Side-chain swaps in a nanobody against desulfoferrodoxin

The target is desulfoferrodoxin: MKEPKFFRCKHCGNIVEKIYDSGVVPVCCDEEMEELVANTVDASKEKHVPSVSVDGNIVKVQVGEVAHPMEEKHYIMWIYLLTKKGCQRKNLEPGEEPKAVFTLEDDELIAVYEYCNLHGLWKKELK

The starting nanobody, numbered sequentially along the chain, is: QWQLVESGGGLVQAGGSLRLSCTASGFPVSYREIGWYRQTAGNEREWVAFIKPNGRTAYADSVKGRFTISRDNAKNTVYLQMNSLKPEDTAVYYCAATIPKHGRNEDYWGQGTPVTVSS

Modelled complex:
């Protein structure tokens, strides 16, 4: 399964995922977007690396082992599952808990990602 | 050469109104989240309001219902309309453009415009 490719505009903050990767770097606000690389920002790992629990076909995620703030200026914007057959994403808003529950149907969890508006993309790989 | 210039501050009596302006040069205000912050002596800057590129706005609880942030792309300017002013709104008001780079909260600030609300 191919790892998802996320890009962010350096100006407006637009985030896109390449569903099909042609190899051409996306442009936003007259500039090439930057690719987001998980787990590369120097910030608290206990608040950013997703904490993942799998019980049967139910996947429960909290960001992170210590719950991350969910404020207007600092929050987890979304949680994303990479699975063998595809992906699932839950968007979050300020004031919500930094959690998501997903159901897998005849599928296998590969990794969990989350995006913090200040501290970038983080992931937990499962084996 | 980015520049943000605040204006419109001054002295006003409680219950009055002021409109602050933040005019940008070097980049379109529509490209970035623009926020208003305020600071009293000896304290950290306090977030007041923001407007995002997509037009979404948000406000600190202390100013909800009294302050309105808006943007005029043609003038490259963001405004803060402040109504029903209280003495506790007295502060130096700053605008800031947020650059969405990881690990950095505040990339570019204006010089500030003082507001005094007399009782």
């Amino acid at each position: 399964m191919k790892e998802p490719k996320f890009f962010r505009c350096k100006h407006c903050g637009n985030i896109v995922e390449k569903i099909y990767d042609s190899g051409v770097v996306p442009v936003c606000c007259d500039e090439e977007m930057e690719e987001l690389v998980a787990n590369t920002v120097d910030a608290s790992k206990e608040k950013h690396v997703p904490s993942v629990s799998v019980d049967g076909n139910i996947v429960k995620v909290q960001v992170g082992e210590v719950a991350h703030p969910m404020e207007e200026k600092h929050y987890i914007m979304w949680i994303y599952l990479l699975t063998k057959k595809g992906c699932q994403r839950k968007n979050l808003e300020p004031g919500e808990e930094p959690k998501a529950v997903f159901t897998l149907e005849d599928d296998e969890l590969i990794a969990v990602y989350e995006y913090c508006n200040l501290h970038g993309l983080w992931k937990k790989e499962l084996k | 050469q980015w520049q943000l210039v605040e204006s419109g501050g001054g002295l006003v009596q409680a219950g009055g109104s002021l409109r602050l302006s933040c005019t940008a040069s070097g980049f379109p205000v529509s490209y970035r989240e623009i926020g208003w912050y305020r600071q009293t002596a000896g304290n950290e800057r306090e977030w007041v309001a923001f407007i995002k590129p997509n037009g979404r706005t948000a406000y600190a609880d202390s100013v909800k219902g009294r302050f309105t942030i808006s943007r005029d792309n043609a003038k490259n300017t963001v405004y803060l309309q402040m109504n029903s002013l209280k003495p506790e709104d007295t502060a130096v008001y700053y605008c800031a453009a947020t650059i969405p780079k990881h690990g950095r909260n505040e990339d570019y600030w204006g010089q500030g415009t003082p507001v005094t609300v007399s009782s």

All structures and binding outcomes here come from computation rather than measurement.

In the p.Pro100Phe mutant, the predicted interaction with the target is strengthened. Pro100, in CDR3, rests against target Lys10 and His11. Phenylalanine keeps that packing, extends it to target Arg8, Cys12 and Gly13, and makes a main-chain hydrogen bond with Lys10. The broad ring probably covers this loop better, and removing proline also frees a backbone amide. This becomes the working design.

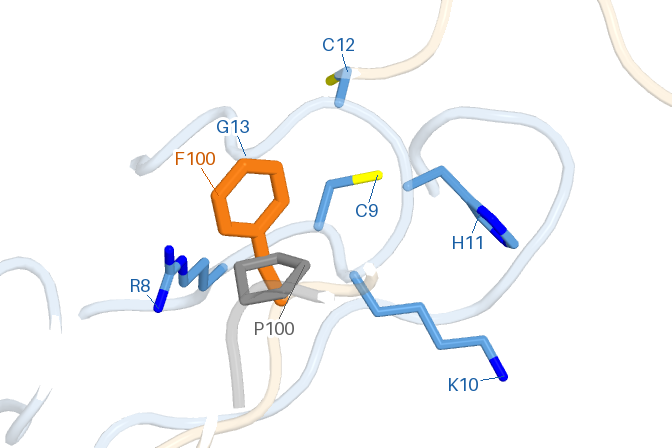
The p.Pro100Phe swap, with the old side chain in gray, the new one in orange and target Arg8 through Gly13 in blue. Dashes in these pictures mark polar contacts in a single prediction; only those that persist from model to model count as bonds in the text.

Once p.Thr98Ser is introduced, the modelled interaction persists essentially unaltered. Thr98 in CDR3 only grazes target Lys10 and His11, and serine makes no lasting contact, so the missing methyl group seems to matter little. Threonine stays.

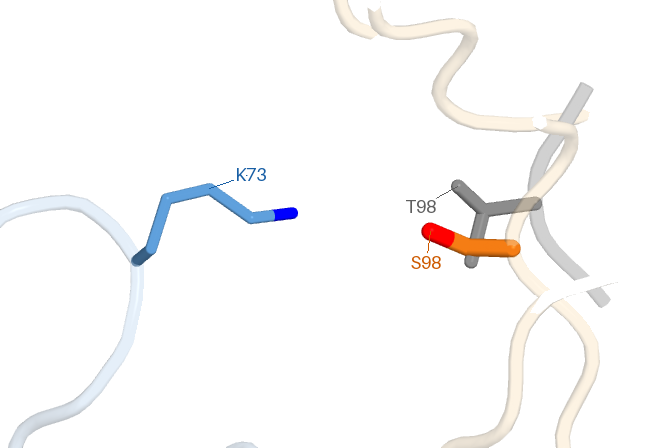
The p.Thr98Ser swap, shown with target Lys73.

Assessed for binding, the p.Asn105Leu mutant is predicted to hold far less strongly than the working design. Asn105 in CDR3 hydrogen-bonds to the backbone of target Asn117, which a leucine side chain cannot do. That loss may be the cause, though the mutant yields no reliable complex to inspect.

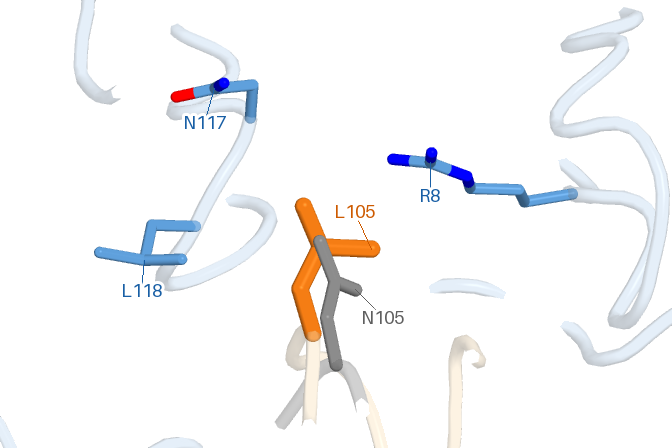
The p.Asn105Leu swap beside target Arg8, Asn117 and Leu118.

Binding after p.Ala58Lys and p.His102Arg is predicted to be much weaker. Ala58 in CDR2 touches target Glu72, while His102 in CDR3 nestles among target Glu34, Leu36 and Val41 and hydrogen-bonds to Thr40 and the Val37 backbone. The mutant cannot be placed with confidence. Either long, positive side chain could be a poor fit.

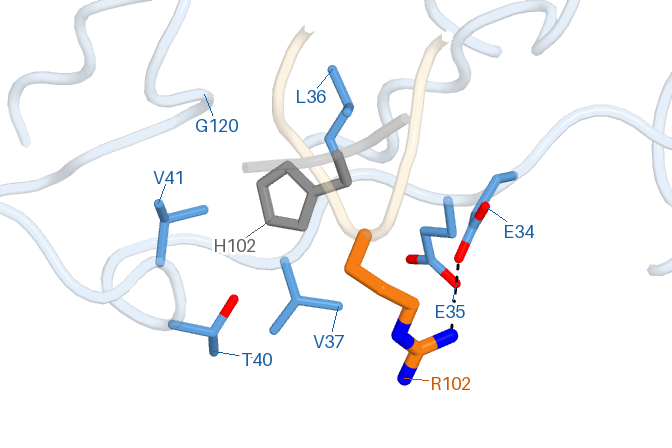
The p.His102Arg swap among target Glu34, Leu36, Val37, Thr40 and Val41.

As for p.Gly103Ser, computed binding is about the same. Gly103 in CDR3 skims target Val41, Leu118, His119 and Gly120, and serine brushes only Val41. There appears to be room for a small side chain but no reward for it, and glycine is kept.

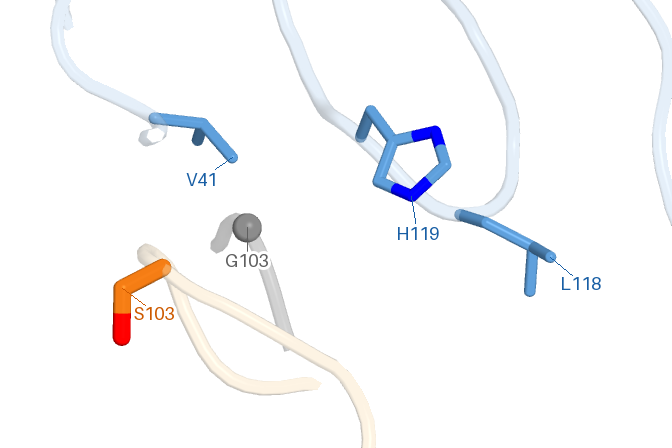
The p.Gly103Ser swap near target Val41, Leu118 and His119.

In the p.Phe100Glu mutant, the predicted interaction is greatly weakened. The ring that lay across target Arg8 and Lys10 through Gly13 is gone, and no convincing binding mode remains. Despite the basic residues nearby, a carboxylate apparently cannot replace that packing.

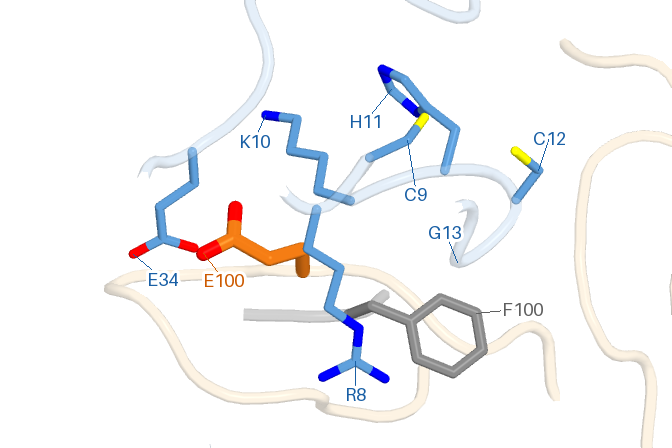
The p.Phe100Glu mutant laid onto the earlier design's pose, with target Arg8 through Gly13 and Glu34.

Once p.Ala58Asp and p.Asn105Glu are introduced, the modelled interaction weakens. The binder's Glu105 still hydrogen-bonds to target Asn117 and leans on Leu118, but Asp58 loses alanine's contact with target Glu72, perhaps through charge repulsion. The binder's Tyr37 and Phe50 also let go of target Lys73. Neither swap can be blamed alone, and both are dropped.

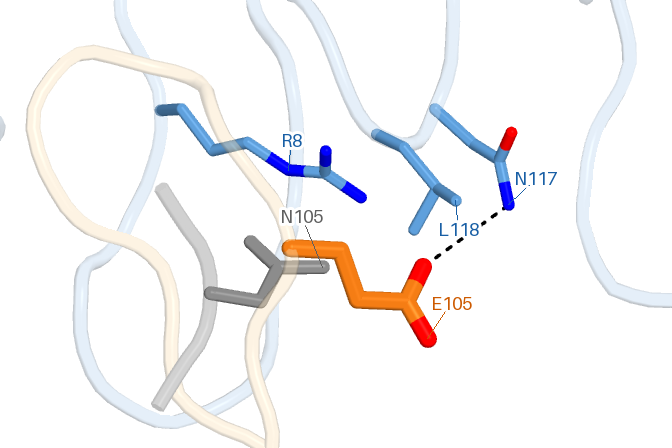
The p.Asn105Glu swap beside target Arg8, Asn117 and Leu118.

The mutant carrying p.Pro53Tyr and p.Gly103Asn is expected to bind far less strongly than the working design. Pro53 in CDR2 sits against target Cys12, where tyrosine may be too bulky, and asparagine may crowd a CDR3 position that accepted serine. With no trustworthy complex, both explanations stay open.

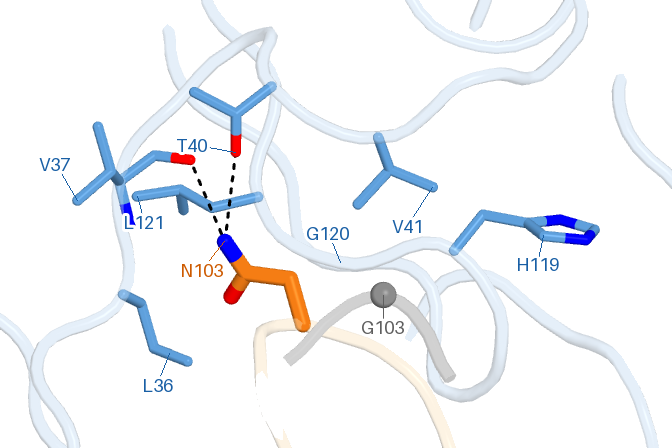
The p.Gly103Asn swap, with target residues including Val41, His119 and Gly120.

Binding after p.Arg32Ser is predicted to be weaker. Arg32 in CDR1 lies against target His11 and hydrogen-bonds to it, whereas serine hardly reaches it. The binder's Phe100 also slips off target His11, Cys12 and Gly13, suggesting that a short side chain at 32 leaves this loop less well held.

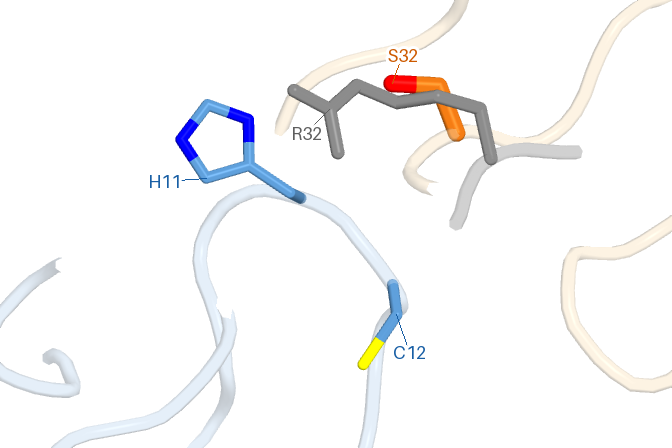
The p.Arg32Ser swap next to target His11 and Cys12.

With p.Phe100Thr, predicted binding suffers badly. The nanobody no longer settles into a credible position, probably because a short, branched side chain cannot span the surface from target Arg8 to Gly13 as phenylalanine does.

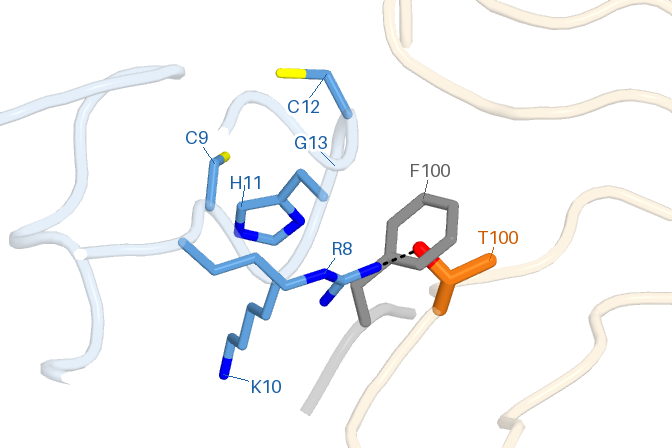
The p.Phe100Thr swap, with target Arg8 through Gly13.

In the mutant combining p.Arg32Thr and p.Asn105Asp, the computed interaction is weakened. The binder's Asp105 trades the hydrogen bond to target Asn117 for a salt bridge with Arg8. Thr32 scarcely meets target His11, and the binder's Phe100 again loses target His11 through Gly13. The resemblance to the Ser32 mutant points toward position 32, but the aspartate may contribute too.

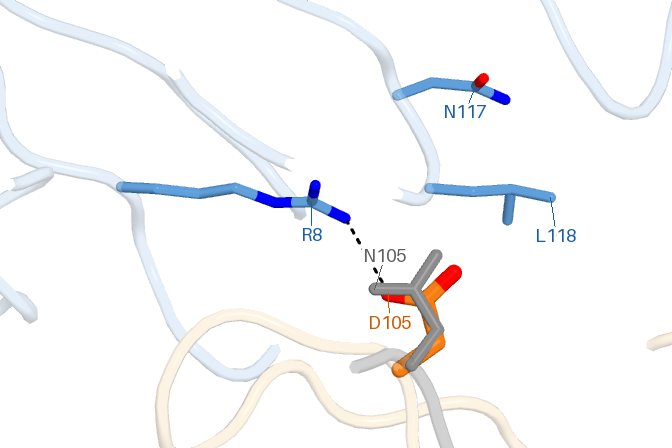
The p.Asn105Asp swap beside target Arg8, Asn117 and Leu118.

Once p.Arg32Leu is introduced, the predicted interaction holds roughly steady. Leucine gives up the hydrogen bond to target His11 but still presses against it, which suggests that packing matters more here. The binder's Glu33 loses its salt bridge to target Lys73, while Phe27 picks up target His11. The working design is unchanged.

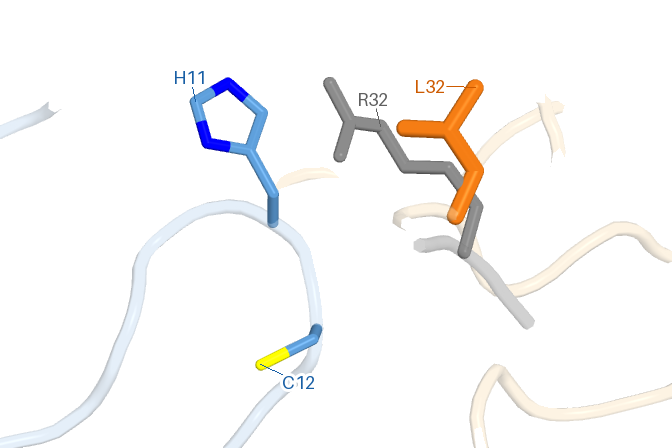
The p.Arg32Leu swap next to target His11 and Cys12.

Assessed together, p.Tyr31Asp and p.Ala58Tyr give a mutant predicted to bind far less strongly than the working design. Tyr31 in CDR1 rests on target Cys29 and shares a main-chain hydrogen bond with Cys12. Aspartate there could repel target Asp30, and tyrosine at 58 could crowd target Glu72, but no dependable complex emerges to test either idea.

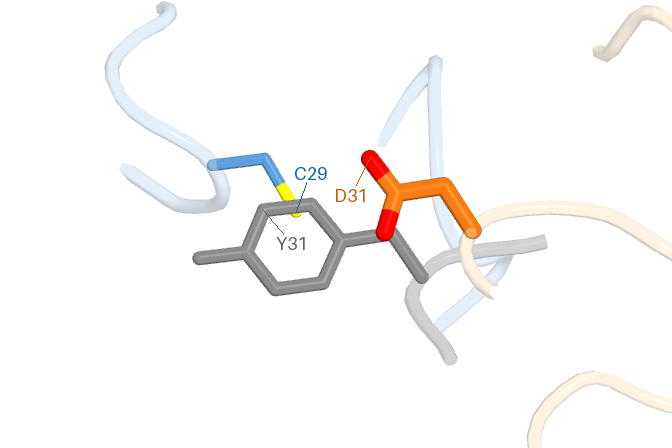
The p.Tyr31Asp swap, shown with target Cys29.

Binding after p.Phe50Arg and p.Phe100Leu is computed to be far weaker. The binder loses both the CDR2 ring lying on target Glu72 and Lys73 and the CDR3 ring covering the target's His11 loop, and its placement becomes uncertain. Lost aromatic packing is a plausible cause, although leucine cannot be judged separately.

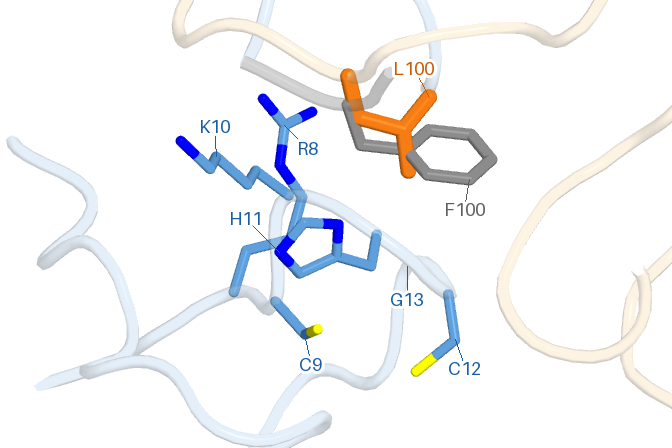
The p.Phe100Leu swap, with target Arg8 through Gly13.

In the case of p.Phe100Asp, predicted binding suffers severely. As with glutamate and threonine, no well-defined complex forms in the model. The patch around target Lys10 and Cys12 seems to need a broad nonpolar face, which aspartate lacks.

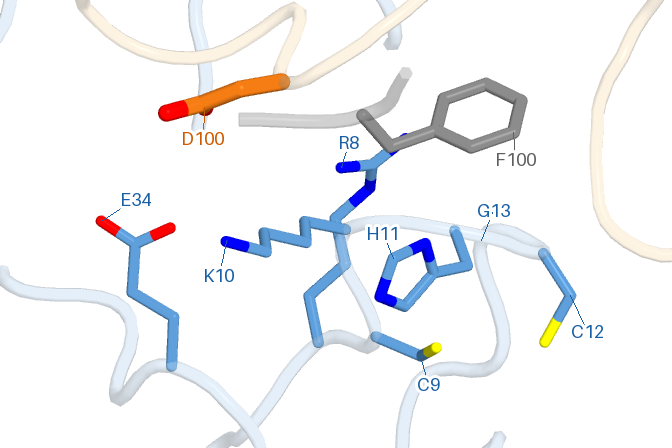
The p.Phe100Asp swap, with target Arg8 through Gly13 and Glu34.

In the p.Arg32Tyr mutant, the modelled interaction is strengthened. Tyrosine both packs against target His11 and hydrogen-bonds to it, just as arginine does, so the contacts alone do not explain the gain. A stiffer ring may do the same job at a lower cost in flexibility. Tyr32 joins Phe100 in the working design.

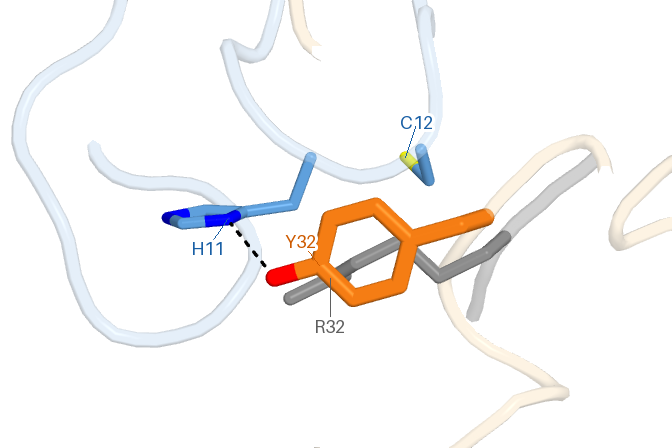
The p.Arg32Tyr swap next to target His11 and Cys12.

Once p.Tyr31Arg and p.Arg104Phe are introduced, the predicted interaction strengthens. The binder's Arg31 keeps the contacts with target Cys12 and Cys29, and adds packing on His11 and a salt bridge to Asp30. In CDR3, Arg104 only brushes target Asp42 and Leu118, and phenylalanine only Leu118. The new charge pair is an attractive explanation, but the swaps are not tested apart. Both are carried forward.

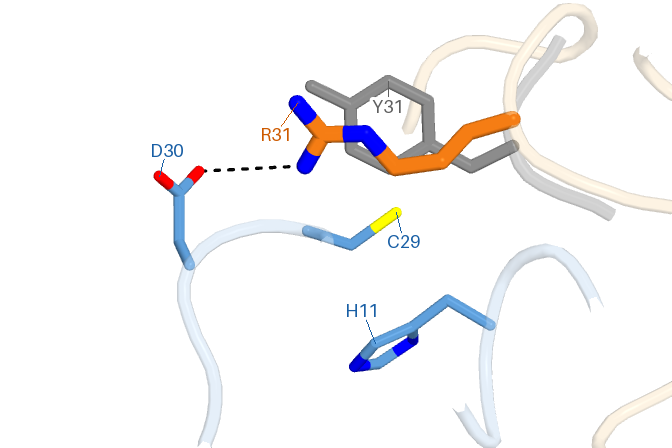
The p.Tyr31Arg swap among target His11, Cys29 and Asp30.

The best design overall combines p.Tyr31Arg, p.Arg32Tyr, p.Pro100Phe and p.Arg104Phe. It has a confidently modelled interface and is predicted to bind far better than the starting nanobody. Its sequence is: QWQLVESGGGLVQAGGSLRLSCTASGFPVSRYEIGWYRQTAGNEREWVAFIKPNGRTAYADSVKGRFTISRDNAKNTVYLQMNSLKPEDTAVYYCAATIFKHGFNEDYWGQGTPVTVSS

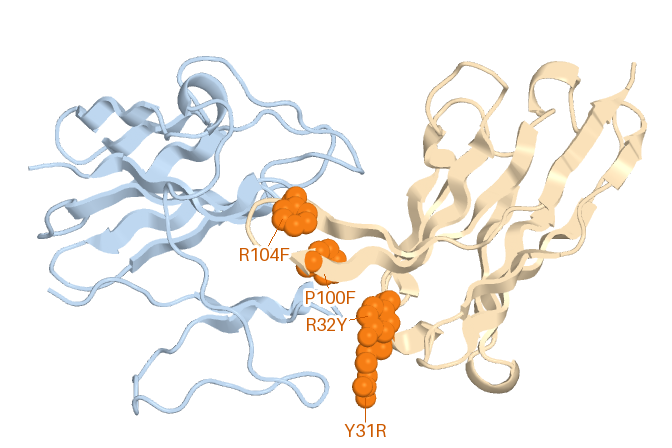
The whole final complex, with the target in pale blue, the binder in pale orange and the side chains that differ from the start as orange spheres.

The predictions favor a binder that covers the target loop around His11, with phenylalanine at 100 and a side chain at 32 large enough to pack on the histidine, tyrosine being the best tried. Arginine at 31 complements target Asp30, though it is favored only as tested, alongside Phe104. In CDR3, the predictions support keeping polar Asn105 and, less certainly, His102. The target's Glu72 and Lys73 form a second patch, held by the binder's aromatic Tyr37, Trp47 and Phe50, charged Glu33 and Arg56, and small Ala58.

The predictions disfavor acidic or small polar residues at binder position 100, short side chains at 32 and leucine at 105. Charge or bulk at 58, acids at 31 or 105, arginine at 50 or 102, tyrosine at 53, leucine at 100 and asparagine at 103 also deserve caution, although each fares poorly only in company with another swap and is never tested alone.